The target is oligoribonuclease from Bdellovibrionales.

Target sequence: MKLLWLDLEMSGLDPDKDVILEVAAIVTNKDLEEVASFNKVIHHGEFRLQGMDEWNTTHHQASGLWNSVLNSKESLEQVEESLLKFLDQFFKPNEKIFLAGNSIYHDRNFIKKYMKSLEQRLHHRLLDVSSWKLIFFNNHNIQYKKQNTHRALDDTKESIAELQHYMSFCDFKKKKEE

Starting minibinder: MTKAELRAAIAAYKADLKVVLGKLKDAYAEHAEMLREQGLGAYGTEPMNINEAAIYKLEDMQLDYEMQIKILKQELAQ

In silico complex, binder last:
């Protein structure tokens, strides 16, 4: 099964007040191998960025995203259009796409608000790595150390690697023919 | 990672956790105030739209940061 791994960087936590700054997506095959990747920064004016709280300002300046947002020439609408064209290479027009990531329901709330054409392409079910984390960390003491770069493409790659880490502790051996 | 890098990473996660906990405290207080202003009891309460979504994400961040601090402290102790 192909999955759409996604991470957004945002100006804050409230989809009604805050905006999308960066989009990253990775299509994986059934073995969680990267087939293709997408990464775009959405332009916003400086007054929008100055409205962020201190924590978001500090982290987005430190990661370089603040400057990338100011320098981007792409609007939200252009980025969504580009993402849909990217997805058309891997998914049929009427295919419902399974969204994957860490706490991906939160990103889905921003997609529902800001990327309605993308939302129409998505299956209602989510593959959330945070659910795997609950079982593996709490019940098996299996841990994944994050680098936490606050950039969407790196964070998307980390979510894939985290699931691969948990799956490496699972035995999927098929029964041999007797 | 070196022990110095581990201590720096732990300090960074603790600083972020403190911000998350402060935001949660404020969000819980705001949510409780909104329920009082609406006069809603335990029954018939509608979910608070935007504040609940932010609370859920903040609670996830708290859990994730606490897990990472635990991991790094265990590595530092080796």
């Amino acid at each position: 099964m192909k999955l759409l791994w996604l991470d957004l960087e945002m100006s804050g936590l409230d989809p009604d007040k805050d905006v999308i700054l960066e989009v990253a997506a990775i299509v994986t095959n059934k073995d969680l191998e990267e087939v293709a990747s997408f990464n775009k920064v959405i332009h916003h004016g400086e007054f929008r960025l100055q409205g962020m709280d201190e924590w978001n300002t500090t982290h987005h300046q430190a990661s370089g995203l603040w400057n990338s947002v100011l320098n981007s020439k792409e609007s939200l609408e252009q980025v969504e259009e580009s993402l849909l064209k990217f997805l058309d290479q891997f998914f049929k027009p009427n295919e419902k796409i399974f969204l994957a990531g860490n706490s991906i329901y939160h990103d889905r709330n921003f997609i529902k608000k800001y990327m309605k054409s993308l939302e129409q392409r998505l299956h209602h079910r989510l593959l959330d790595v945070s659910s795997w984390k609950l079982i593996f960390f709490n019940n098996h003491n299996i841990q994944y150390k994050k680098q936490n770069t606050h950039r969407a493409l790196d964070d998307t790659k980390e979510s894939i690697a985290e699931l691969q880490h948990y799956m490496s502790f699972c035995d999927f051996k098929k029964k041999k023919e007797e | 990672m070196t022990k110095a890098e581990l201590r720096a990473a732990i300090a960074a996660y603790k600083a972020d956790l403190k911000v998350v906990l402060g935001k949660l405290k404020d969000a819980y207080a705001e949510h409780a105030e909104m329920l009082r202003e609406q006069g809603l009891g335990a029954y018939g309460t509608e979910p608070m739209n935007i504040n609940e979504a932010a609370i859920y994400k903040l609670e996830d961040m708290q859990l994730d940061y606490e897990m990472q601090i635990k991991i790094l402290k265990q590595e530092l102790a080796q």

Nothing here was measured: every structure and every effect on binding is a computed prediction.

## Trial 1: Y13E and D60N

Do Y13E and D60N make this a weaker binder? No, it is predicted to be about equivalent, so the starting design remains the incumbent. On the binder's first helix, Tyr13 only grazes the target, and glutamate finds no steady partner. On the second, Asp60 hydrogen-bonds to the target's Ser103 and Tyr105, whereas asparagine bonds to Lys133 and rests against Ser103 and Ser130. The changes may each be neutral, or may cancel.

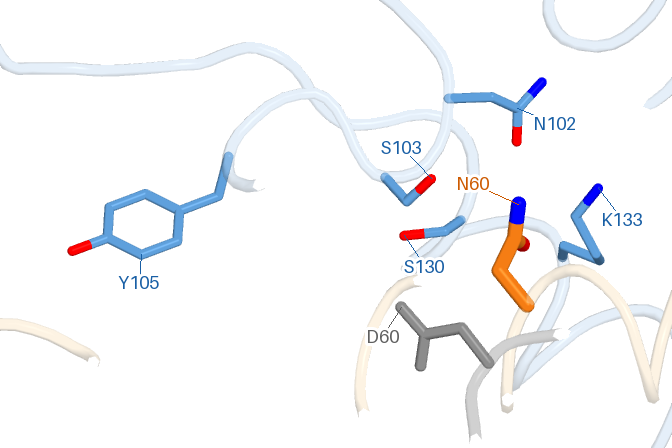
D60N near the target's Ser103, Tyr105 and Lys133, with the old side chain gray, the new one orange and target residues blue. Throughout, dashed lines are the polar contacts of just the one model drawn; the discussion ignores those that don't recur across predictions.

## Trial 2: D64K, M67W and I71K

Could D64K, M67W and I71K boost binding? No, predicted binding falls sharply, and the variant cannot be placed reliably. In the incumbent's second helix, Asp64 forms a salt bridge with the target's Lys133, Met67 lies against Lys133 and Phe137, and Ile71 against Phe137, Gln143 and Lys145. New lysines facing target lysines could be repelled, and tryptophan may not fit, but no single change can be blamed.

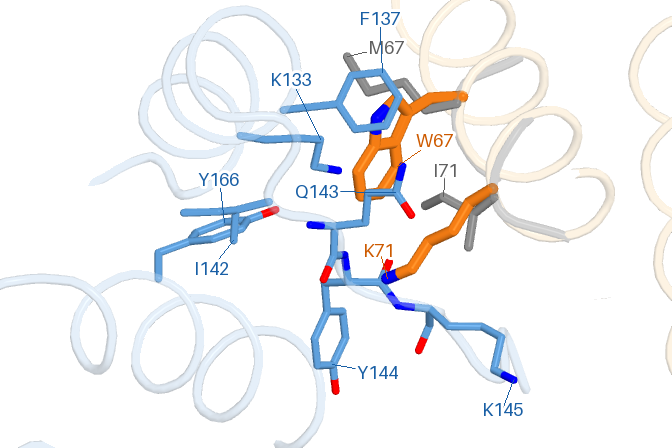
I71K and M67W, overlaid on the earlier design's pose, near the target's Lys133, Phe137 and Lys145.

## Trial 3: Y56N and D60L

Assume Y56N and D60L are introduced. Is binding predicted to drop? Yes. The binder's Tyr56 leans on the target's Tyr105, while the smaller asparagine holds no lasting contact. Leu60 touches the target's Ser103 and Ser130, but its side chain cannot hydrogen-bond as aspartate's does. Either loss could matter on this polar patch.

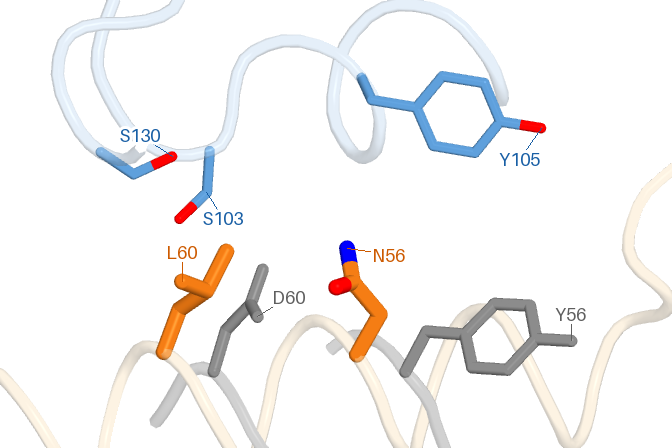
D60L and Y56N beside the target's Ser103, Tyr105 and Ser130.

## Trial 4: L63F, L72V and E75Q

Do L63F, L72V and E75Q weaken the interaction? Yes, it is predicted to weaken, with no dependable binding pose. The incumbent's Leu63 has no steady partner, but Leu72 touches the target's Lys145 and Glu75 forms a salt bridge with it. Shortening one and neutralizing the other may loosen this end of the second helix, though the bulkier Phe63 could also contribute.

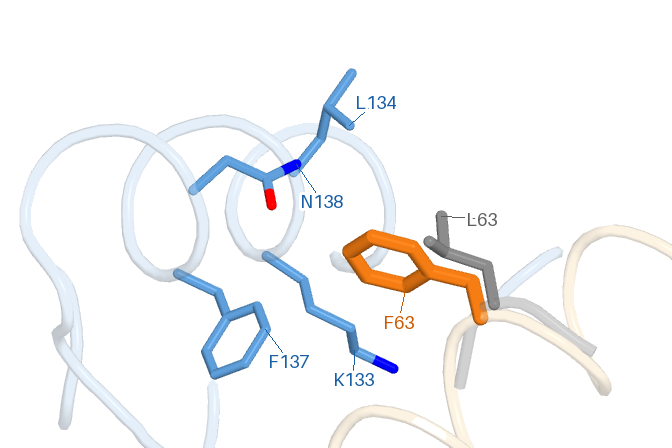
L63F near the target's Lys133, Leu134 and Phe137.

## Trial 5: I50A and D60N

Is the binder weaker with I50A and D60N? No, it is predicted to be far stronger, and becomes the incumbent. Early in the second helix, Ile50 sits against the target's Asp14 and Asp16, while alanine meets Pro15 instead. Asn60 gives up aspartate's contact with the target's Tyr105 and hydrogen-bonds to Asn102, Ser103 and Lys133. An amide both donates and accepts hydrogen bonds, which plausibly suits this site. Still, D60N brought no gain alongside Y13E, so the credit stays with the pair.

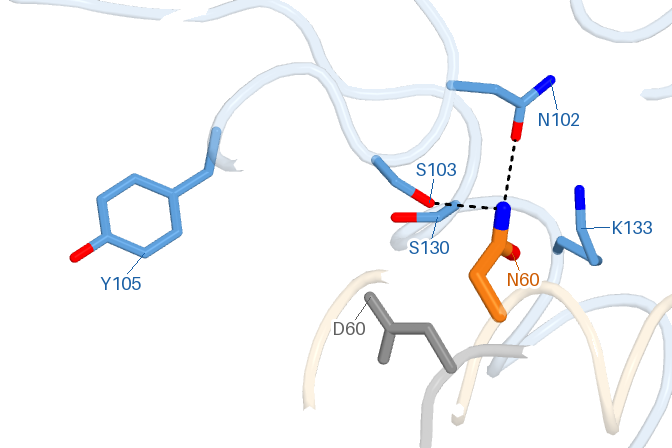
D60N among the target's Asn102, Ser103, Ser130 and Lys133.

## Trial 6: D16E and I71T

Could D16E and I71T strengthen binding? No, the prediction is much weaker binding. On the first helix, Glu16 keeps aspartate's hydrogen bonds to the target's Trp55 and His59. Thr71 trades isoleucine's packing against the target's Gln143 and Lys145 for a hydrogen bond to Gln143, and the binder's Glu75 loses its salt bridge. That points toward position 71, without clearing D16E.

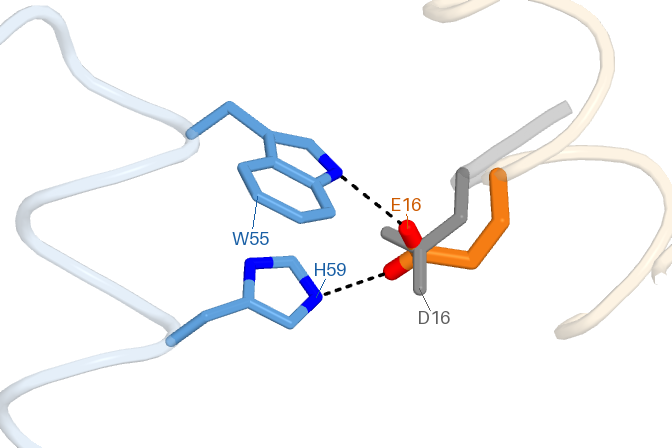
D16E beside the target's Trp55 and His59.

## Trial 7: V19W

Suppose V19W is introduced. Is binding predicted to fall? No, it is predicted to rise, and the change is carried forward. Both valine and tryptophan reach from the first helix to the target's Trp55. The larger ring probably covers more nonpolar surface, enough to outweigh a lost salt bridge between the binder's Lys23 and the target's Asp53.

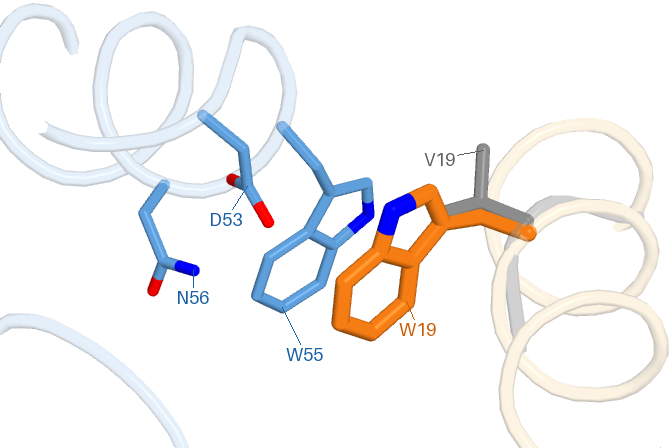
V19W near the target's Asp53, Trp55 and Asn56.

## Trial 8: N49Q and Y56H

Do N49Q and Y56H loosen the interaction? No, it is essentially unaffected in the prediction, and the incumbent stays. The binder's Asn49 has a backbone hydrogen bond with the target's Asn109, which Gln49 merely brushes. Tyr56 now spans the target's Ser103, Tyr105, Asp128 and Ser130, while histidine settles for touching and hydrogen-bonding to Ser103. The extra reach appears dispensable.

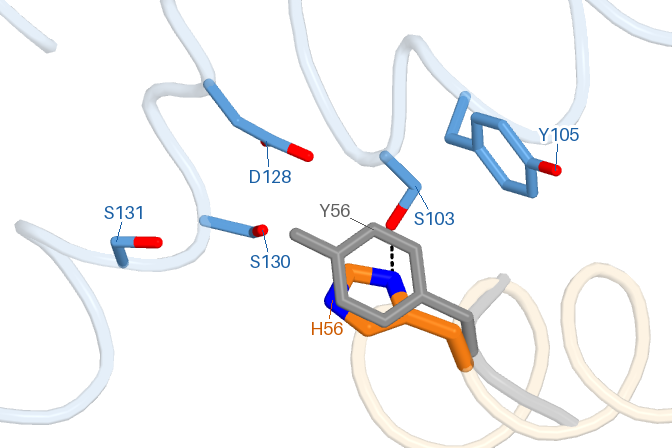
Y56H near the target's Ser103, Tyr105, Asp128 and Ser130.

## Trial 9: A50I and K57Y

Do A50I and K57Y make for a weaker binder? Yes, a much weaker one by prediction. Restored to the binder, Ile50 misses alanine's contact with the target's Pro15 and only skims Asp16. Tyr57 keeps lysine's contact with the target's His106 and adds Leu13 and Ser103, but the binder's Asn49 and Tyr56 lose contacts. The added bulk may unsettle this stretch of helix.

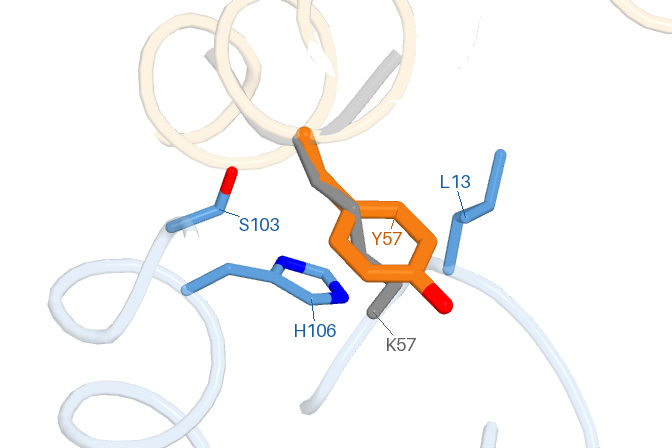
K57Y beside the target's Leu13, Ser103 and His106.

## Trial 10: A54K and Y56H

Could A54K and Y56H improve binding? No, predicted binding stays level, and neither is kept. The binder's Ala54 scarcely reaches the target, whereas lysine lies against its Leu13 and forms a salt bridge with Asp14. His56 again holds only the target's Ser103, and the binder's Ala50 leaves Pro15, so gains and losses may balance.

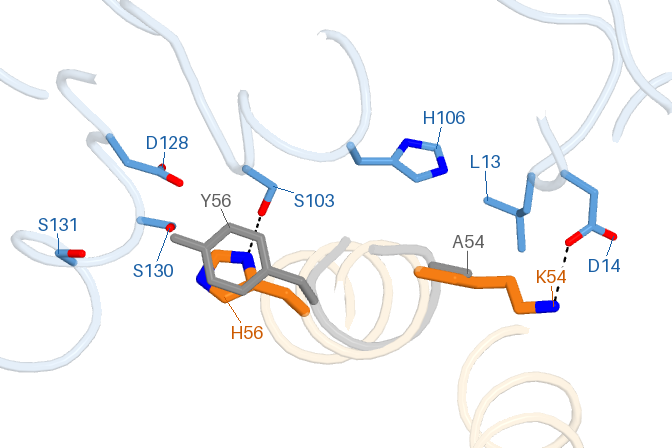
Y56H and A54K near the target's Leu13, Asp14 and Ser103.

## Trial 11: I71H

Assume I71H is made. Is binding predicted to drop? Yes. Histidine retains isoleucine's contact with the target's Lys145 but loses Gln143, and the binder's neighboring Met67 and Gln68 lose packing against the same loop. Every variant with a more polar residue here has fared worse, suggesting that the loop prefers an aliphatic side chain.

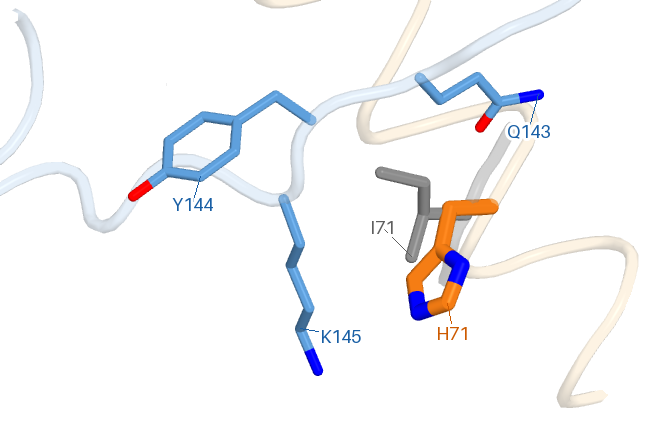
I71H beside the target's Gln143, Tyr144 and Lys145.

## Trial 12: K57Y

Does K57Y alone weaken the interaction? Yes, it is predicted to. Tyrosine touches the target's His106, as lysine does, and adds Leu13, so the contacts do not explain the loss. This change probably accounts for part of the decline in trial 9.

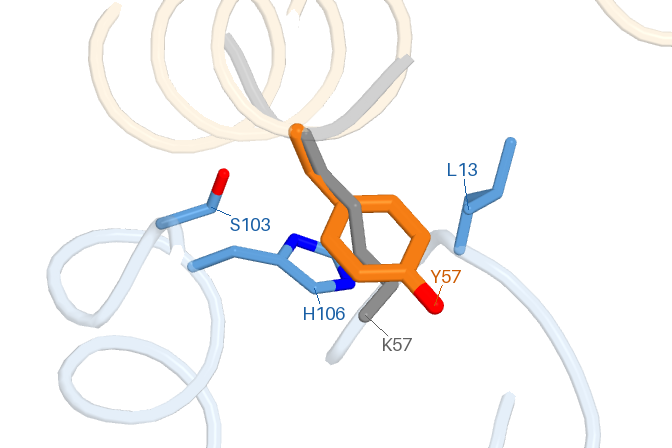
K57Y near the target's Leu13, Ser103 and His106.

## Trial 13: Y56H

Is the binder weaker with just Y56H? No, it is predicted to be equivalent, and the incumbent stands. Histidine again holds the target's Ser103 while giving up Tyr105, Asp128 and Ser130. Either ring, each able to hydrogen-bond, seems adequate here.

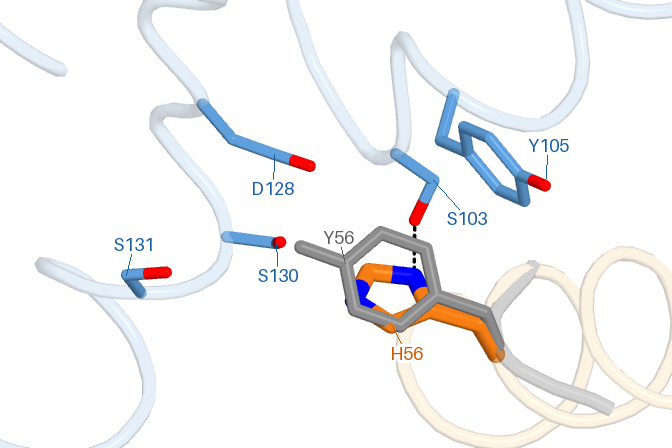
Y56H among the target's Ser103, Tyr105, Asp128 and Ser130.

## Trial 14: N49Q

Could N49Q alone boost binding? No, predicted binding holds level, and the change is not kept. The backbone hydrogen bond with the target's Asn109 survives, and such a bond may depend little on the side chain's length.

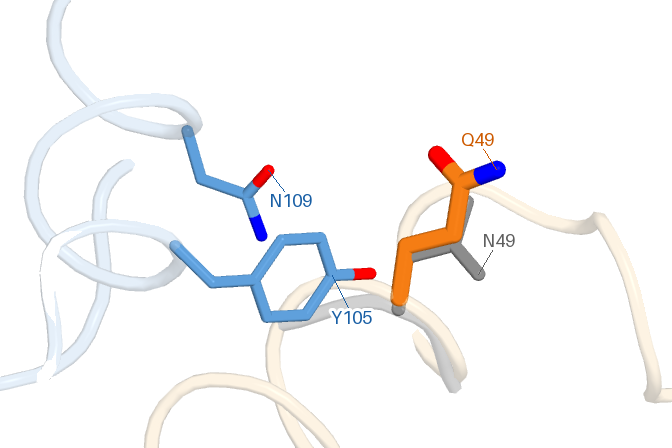
N49Q near the target's Tyr105 and Asn109.

## Trial 15: A50I, A54K and Y56H

Suppose A50I, A54K and Y56H arrive together. Is binding predicted to fall? No, it is predicted to rise, giving a new incumbent. Ile50 keeps alanine's contact with the target's Pro15, Lys54 reaches Leu13, and His56 hydrogen-bonds to Ser103 and Ser130. The binder's Trp19 and Lys23 also close on Leu13, and Lys23 regains its salt bridge with the target's Asp53. Only A50I separates this from trial 10, yet it featured in the poor trial 9, so its value seems to depend on its neighbors.

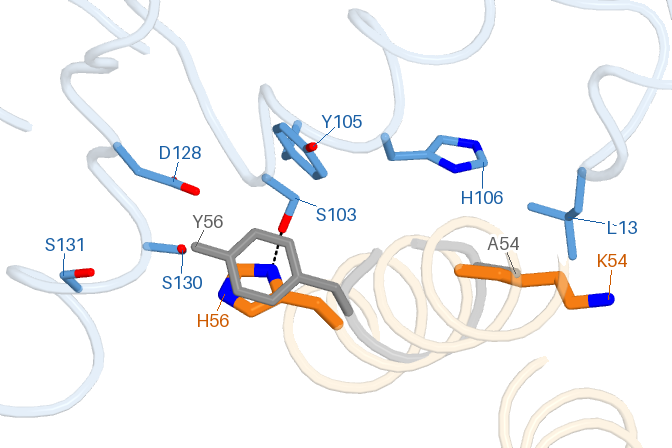
Y56H and A54K near the target's Leu13, Ser103 and Ser130.

## Trial 16: N60D

Does N60D weaken the interaction? Yes, the predicted loss is large. Aspartate keeps asparagine's hydrogen bond to the target's Ser103 but loses those to Asn102 and Lys133, and the binder's Trp19 and Lys23 leave Leu13. This isolates the value of Asn60 in this design. A neutral amide probably suits the site better than a charge, even with a target lysine nearby.

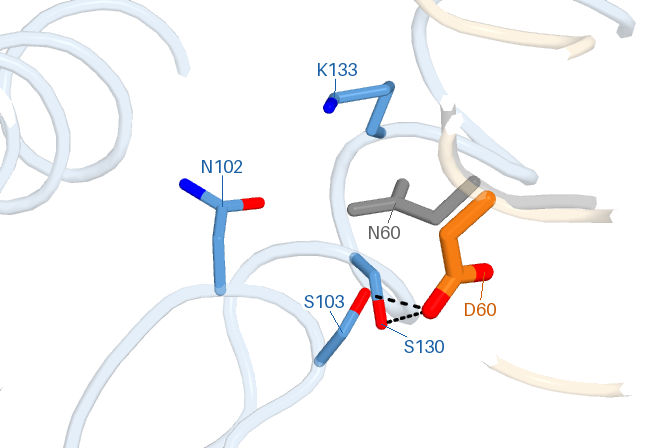
N60D among the target's Asn102, Ser103, Ser130 and Lys133.

## What this target wants

The best design comes from trial 15. It carries V19W, A54K, Y56H and D60N, with Ile50 restored, and is predicted to bind far better than the start, through a confidently modelled interface.

Final sequence: MTKAELRAAIAAYKADLKWVLGKLKDAYAEHAEMLREQGLGAYGTEPMNINEAKIHKLENMQLDYEMQIKILKQELAQ

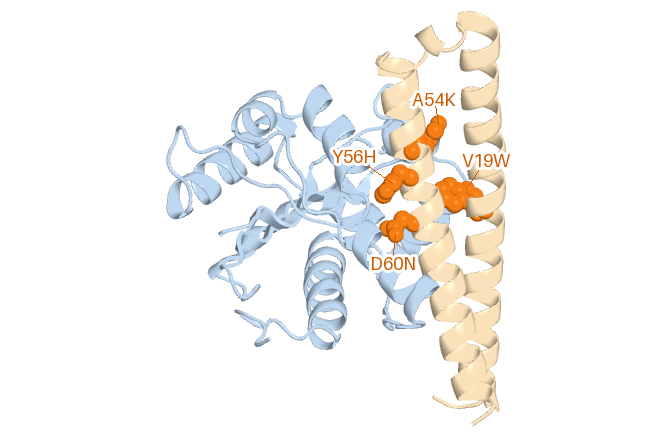
The final complex, with the target pale blue, the binder pale orange and side chains that differ from the start as orange spheres.

The predictions favor asparagine at binder position 60, bonding to the target's Asn102, Ser103 and Lys133, and a large aromatic at 19, against Trp55 and Leu13. Histidine or tyrosine serves at 56, and Ile50 and Lys54 are favored in combination with His56. The binder's Asp16 holds the target's Trp55 and His59, though it was never changed alone.

Toward the end of the second helix, the predictions favor keeping Met67 and Ile71 for packing, with acidic Asp64 and Glu75 facing the target's lysines. Apart from Ile71, that evidence comes from grouped changes. They disfavor aspartate at 60, tyrosine at 57, polar residues at 71 and, less certainly, new positive charge facing the target's Lys133 and Lys145.